Interviewer: Which residue stands out at this site?

Designer: An arginine at the edge of a hydrophobic patch, where it pairs with two glutamates of the starting minibinder. The target is a histidine kinase from Geobacteraceae. All structures and binding changes here are computed, not measured.

Interviewer: The target sequence is: MGRTEGEHALKDPKNITRSRLLIAEDDPMLRQIMGIILRRDNYDIDFAENGQVAVEMWEKGGYDLILMDVQMPWLNGLNATAAIREKEHSHGGHTPIIAMTAHSLQEDRQRCLAAGMDACLSKPLDLKESRQVIQEMLYQAKVEEEIG

The 94-residue binder starts as: EESIIEILLELIEKLKNSEYDGFYEELGEIAKSGDKEAVKNFKKEMKKELDEREESDTGLIILLFLIQFLKGYLENGDEELEELFKEFLEEILQ

The two are predicted to dock like this:
């Protein structure tokens, strides 16, 4: 009975978590910052310190959305996203992935979308913009699930 | 009890290093003055600086977080933003 309960109810101290986010970011201070920014939005947040860990954690399952830093050492966010999309092509599903990039959004946006990301946010994350984009992606994912 | 500006100034002293000293000094002066136009211009300048770096520059990203919070604090006075800003500053100072 590992069922998540989210039927319009507020987070219940008993066992309810509405959405699980995975945040892939290699800098420990930036992970801390993002936790502070996002924890007031009632998310269950886990962190991955690099792209490989992000893919491994995603594969074990249960994430509704990923915030993926594009510029990570080892396996960068573009390659991590491509790995996830390849596995989804084989096994089904589509986890929303939002790119986080430090560089010019126009130039990086096309590469992020071509790699299979669903949206892009500029680092540092703006509080209002990040809330809006995350909520929109989670909503769209639920609508697609219900249609199918 | 310390104000948000006093906490920010304390953090600036802790984060100073040779690479970012000038940027943190400017942030400190803007925080003391409360000059909304200065913080807006500084944010634009630092975004340009970040875009010109070949690699993701974590130090500049953290600086931009601080500028962004200060700008929001000076412009809006939003209670939620003030609480987040204080929490953010205290977490970094640890």

How do they meet?

Designer: The binder's fourth and fifth helices cover target Met29, Leu30, Ile33, Ile36, Ile37 and Pro124, beside that arginine, Arg40. Its third helix and the following loop reach target Ala102 to Ser104. Each step mutates the parent sequence, the best design so far.

Interviewer: What do I61R and E80K do?

Designer: They are expected to hurt badly. Binder Ile61, in helix four, lies against target Leu30, Lys123 and Pro124, while Glu80, in helix five, pairs with target Arg131. The variant cannot be placed reliably, so buried charge and repulsion are only plausible explanations.

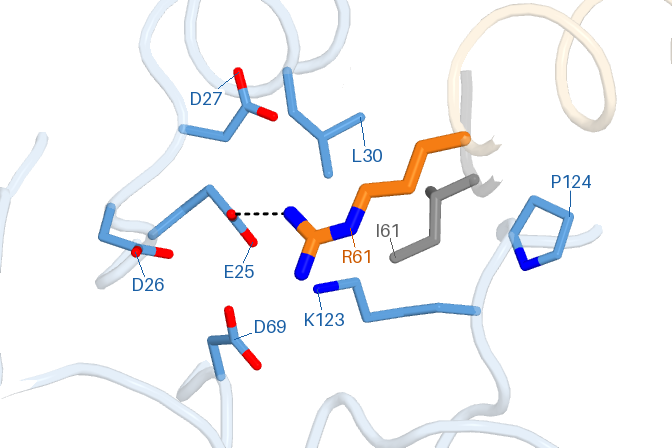
I61R, old side chain gray and new orange, with target residues including Leu30, Lys123 and Pro124 in blue. Dashes in these pictures mark polar contacts in a single prediction; the discussion ignores those that don't recur across predictions.

Interviewer: And R53Q with L81Y?

Designer: The prediction hardly moves. Binder loop position 53 hydrogen-bonds to target His103 through its backbone, which glutamine preserves. Tyr81 meets target Leu127 more fully than leucine does, but the parent sequence stays.

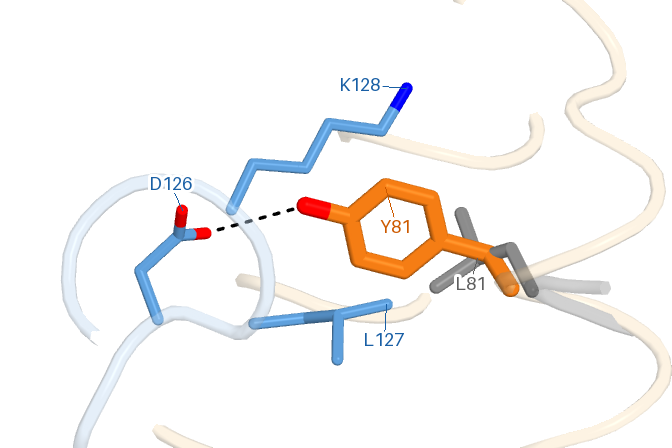
L81Y beside target Asp126, Leu127 and Lys128.

Interviewer: What about L84I alone?

Designer: The modelled interface improves, and the mutation is kept. Both side chains reach from helix five to target Arg40 and Leu127, so the contacts don't explain the gain. Isoleucine's branching may simply fit better.

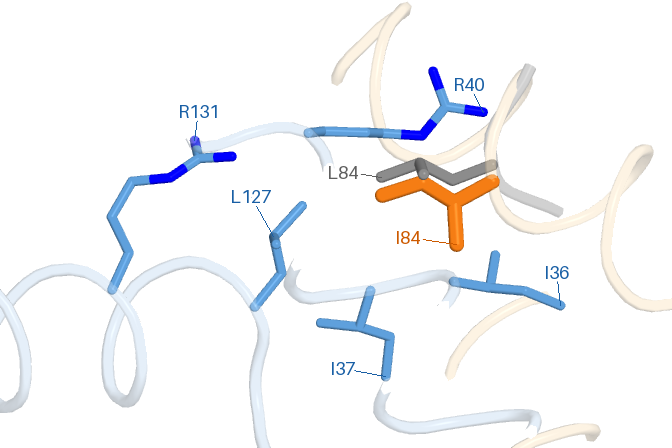
L84I among target Ile36, Ile37, Arg40, Leu127 and Arg131.

Interviewer: How do L64V and E87S fare?

Designer: The predicted effect is strongly negative, leaving no dependable pose. In the parent sequence, Leu64 rests on target Pro124, while Glu87 touches target Ile36 and forms salt bridges with Arg39 and Arg40. Shorter side chains and the missing charge could undermine both patches.

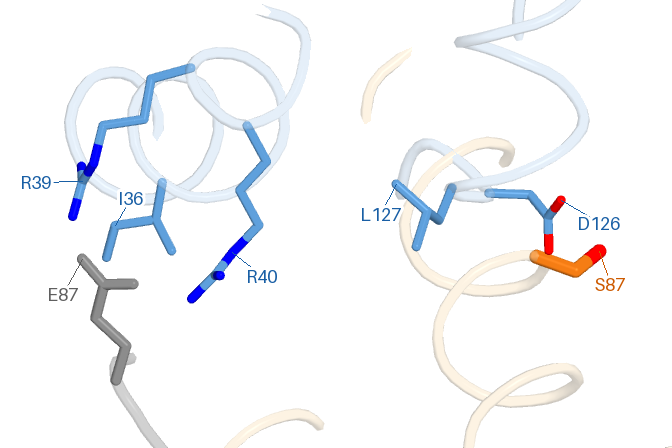
E87S overlaid on the parent's pose, near target Ile36, Arg39 and Arg40.

Interviewer: Next, F65L and Q68R?

Designer: The modelled interface deteriorates sharply. In helix four, Phe65 sits among target Leu30, Ile33, Ile37 and Pro124, and Gln68 hydrogen-bonds to target Leu125's backbone. Leucine might underfill that space, or arginine spoil the bond, but the variant's placement is too uncertain to tell.

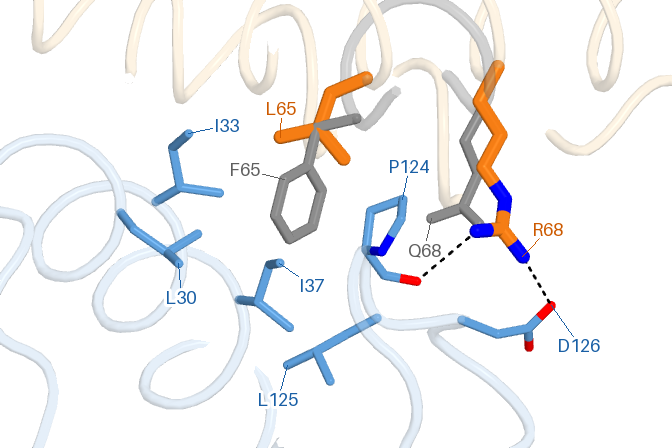
F65L and Q68R with target Leu30, Ile33, Ile37, Pro124 and Leu125.

Interviewer: What happens with D51T and E87D?

Designer: This step is expected to hurt. In helix three, Thr51 loses aspartate's hydrogen bond to target Ser104's backbone and only grazes Ala102. Binder Asp87 retains the salt bridge to target Arg40 but, perhaps for lack of reach, loses Ile36 and Arg39.

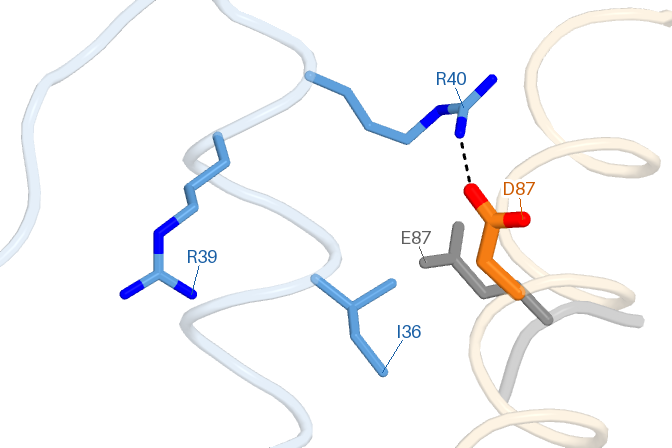
E87D facing target Ile36, Arg39 and Arg40.

Interviewer: And L50Q with F65Y?

Designer: The predicted effect is positive, so both join the parent sequence. Tyr65 keeps phenylalanine's contacts, adds target Met34 and hydrogen-bonds to target Leu125's backbone, suggesting that a hydroxyl suits the patch's edge. Gln50 touches target Ala102 as leucine does. Elsewhere, binder Lys47 gains a hydrogen bond to target Ser122, while binder Glu91 loses one to target Gln32. Neither mutation can take sole credit.

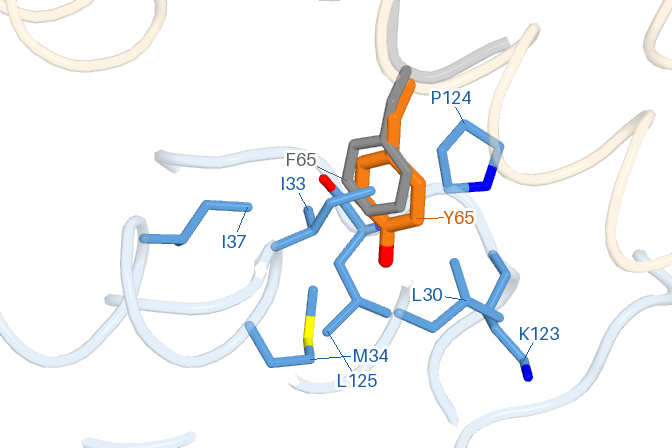
F65Y amid target Leu30, Ile33, Met34, Ile37, Pro124 and Leu125.

Interviewer: What of E87F and I92Y?

Designer: The modelled interface deteriorates. In helix five, Phe87 still touches target Ile36 but cannot form glutamate's salt bridge with Arg40, a possible cause. Tyr92 keeps isoleucine's contact with target Met29.

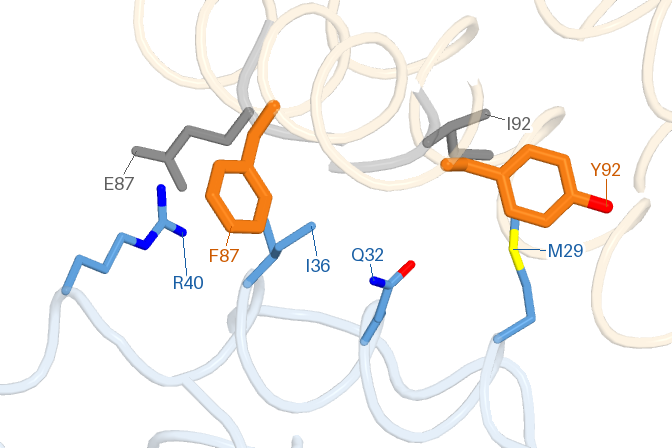
E87F and I92Y alongside target Met29, Gln32, Ile36 and Arg40.

Interviewer: Then T58Y and Q68F?

Designer: They are expected to hurt greatly, and no reliable arrangement emerges. Binder Thr58 nestles against target Asp27 and Leu30, where tyrosine may be too bulky. Phenylalanine at 68 cannot supply glutamine's hydrogen bond to target Leu125.

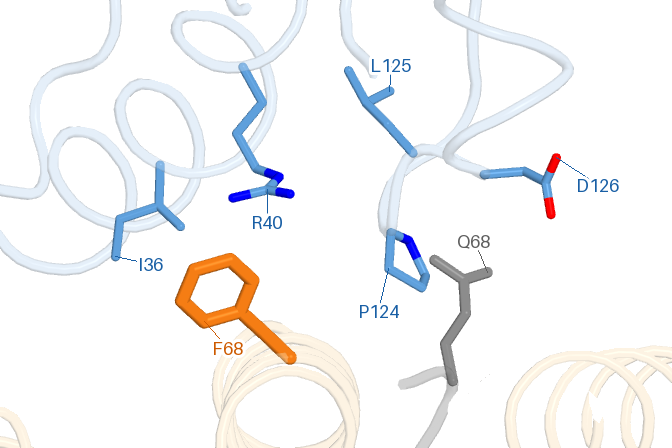
Q68F overlaid on the parent's pose, near target Pro124, Leu125 and Asp126.

Interviewer: How about R53L and I84Y?

Designer: Their predicted effect is very negative. Leu53 preserves the backbone bond to target His103, and Tyr84 adds target Ile37 to isoleucine's contacts. However, binder Lys47 and Ile61 lose target Ser122 and Ala102, respectively. The large ring may shift the binder, though the contacts leave the size of the drop unexplained.

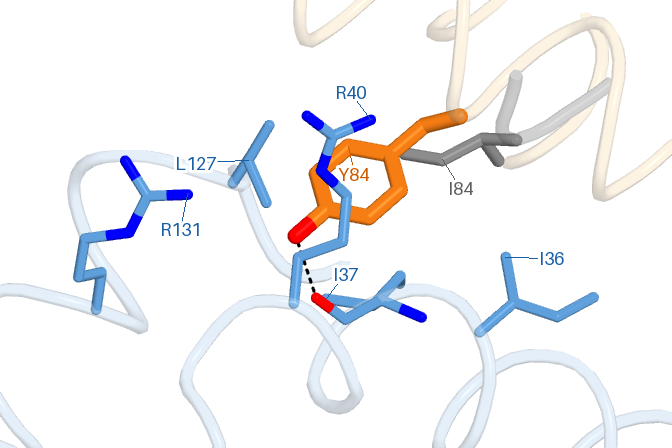
I84Y among target Ile36, Ile37, Arg40, Leu127 and Arg131.

Interviewer: What do F69W and E91Y do?

Designer: Together they are expected to help, and both carry forward. In helix four, Trp69 spans target Ile33 and Ile37, where phenylalanine reaches only Ile37. In helix five, Tyr91 trades glutamate's contact with target Ile36 for Met29 and Gln32. The broad rings plausibly cover more of this largely nonpolar helix, although binder Tyr65 loses target Met34.

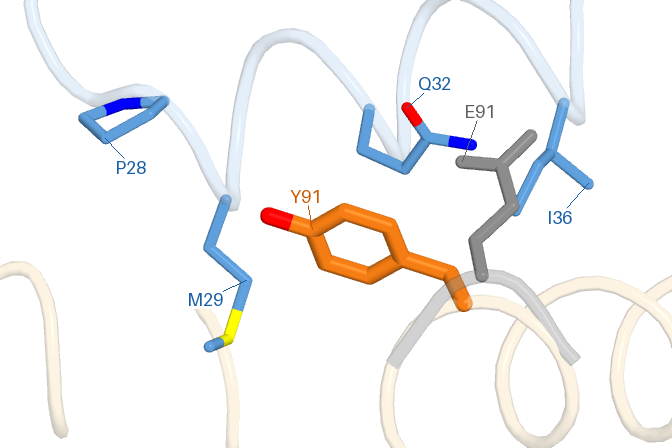
E91Y near target Pro28, Met29, Gln32 and Ile36.

Interviewer: And L15Y with E83D?

Designer: The predicted effect is neutral, so neither is kept. In helix one, Tyr15 loses leucine's contact with target Met29. In helix five, the shorter Asp83 gives up a salt bridge to target Arg40. Both contacts seem dispensable here.

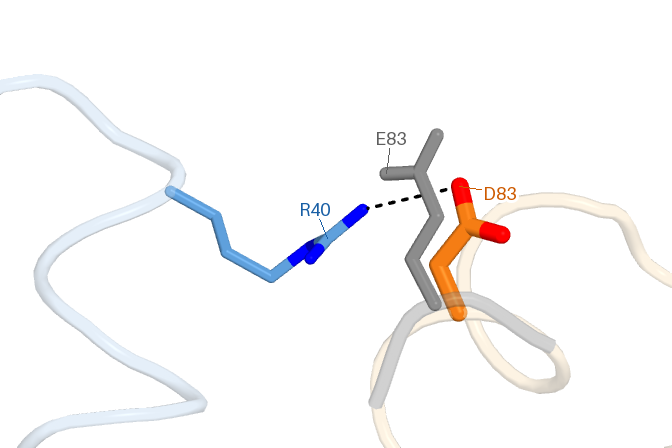
E83D beside target Arg40.

Interviewer: What about E54P and T58P?

Designer: The modelled interface deteriorates severely. Binder loop position 54 only brushes target His103 either way, while Pro58 keeps target Asp27 but loses Leu30. Binder Tyr65, Trp69 and Ile84 also shed contacts as the binder's N-terminal end gains some, suggesting a shifted pose.

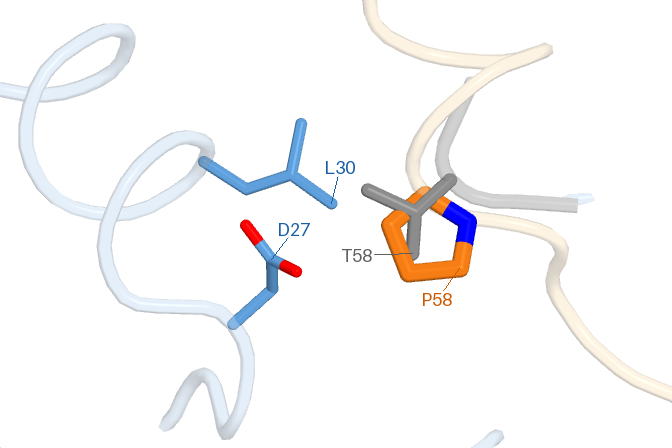
T58P with target Asp27 and Leu30.

Interviewer: How do L15K and R53K compare?

Designer: Little change is expected, and the parent sequence stands. Lys53 retains the backbone bond to target His103. Binder positions 15 and 92 both lose target Met29 without apparent cost.

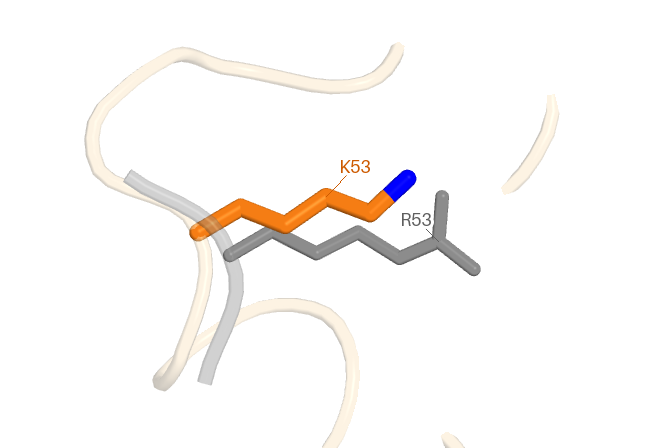
R53K, with no target residue near enough to show.

Interviewer: And T58P by itself?

Designer: The modelled interface holds about level, so it isn't adopted. Proline again keeps target Asp27 and loses Leu30, and may be tolerated because it sits near the start of helix four. The earlier drop therefore points to E54P or to the two prolines combined.

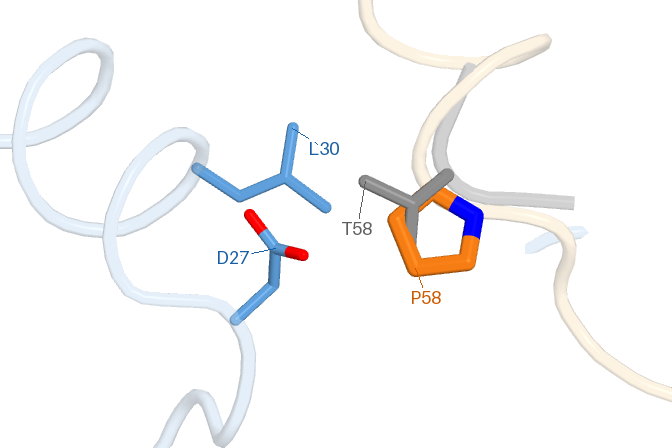
T58P alone, beside target Asp27 and Leu30.

Interviewer: What comes of I62V and F88M?

Designer: The predicted effect is negative. Binder Ile62 presses against target Met29, which the smaller valine only skims. Binder Phe88 spans target Met29, Ile33 and Ile36, whereas methionine keeps just the isoleucines. Thinner hydrophobic coverage is a likely reason.

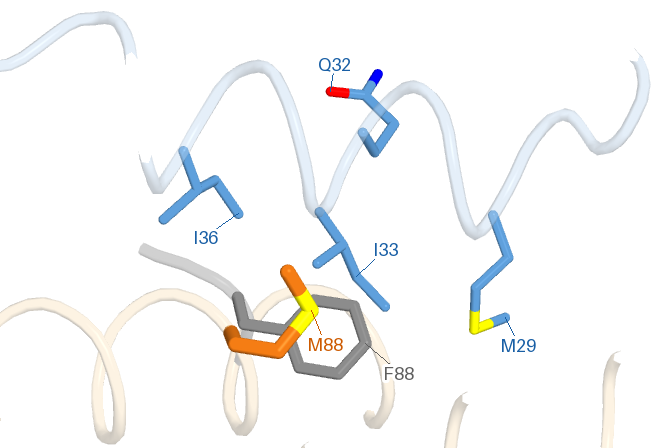
F88M facing target Met29, Gln32, Ile33 and Ile36.

Interviewer: And F88M with L15V?

Designer: That pair is also expected to hurt. Both binder positions lose target Met29. Since other replacements of Leu15 appear tolerated, suspicion falls on F88M, though no step isolates it.

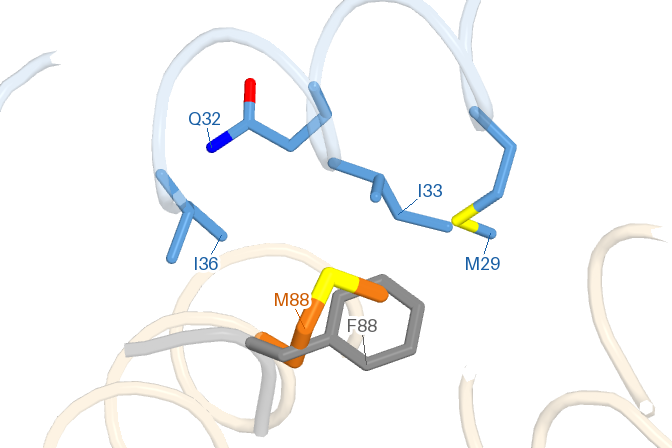
F88M in this variant, with target Met29, Gln32, Ile33 and Ile36.

Interviewer: Where does that leave the design?

Designer: The best design carries L50Q, F65Y, F69W, L84I and E91Y. Its interface is confidently modelled, and its predicted binding is far better than at the start. Its sequence is: EESIIEILLELIEKLKNSEYDGFYEELGEIAKSGDKEAVKNFKKEMKKEQDEREESDTGLIILLYLIQWLKGYLENGDEELEEIFKEFLEYILQ

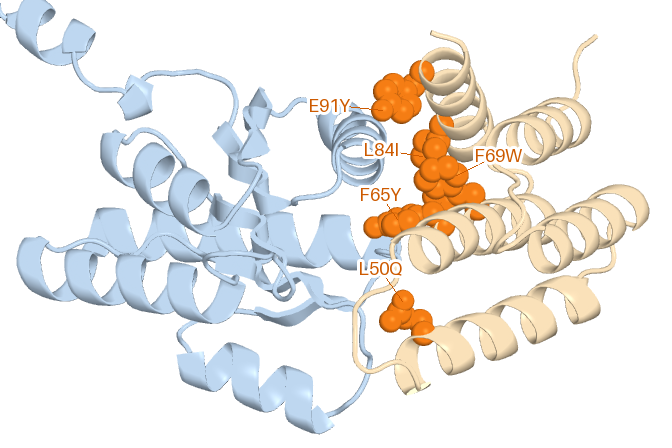
The whole final complex, target pale blue and binder pale orange, with mutated side chains as orange spheres.

Interviewer: So what does this target want from a binder?

Designer: The predictions favor a hydrophobic face on helices four and five: aliphatic side chains at binder positions 61, 62 and 64, isoleucine at 84, and aromatic rings at 65, 69, 88 and 91. Around it, they favor binder Tyr65 and Gln68 bonding to target Leu125's backbone, binder Asp51 bonding to target Ser104, and binder Glu87 pairing with target Arg40. Binder positions 15 and 83 look more forgiving.

The warnings come from paired mutations, so they are tentative. In the binder, the predictions argue against positive charge at 61 or 80, shrinking the hydrophobic side chains, bulky rings at 58 or 84, proline at both 54 and 58, and replacing Gln68 or Glu87.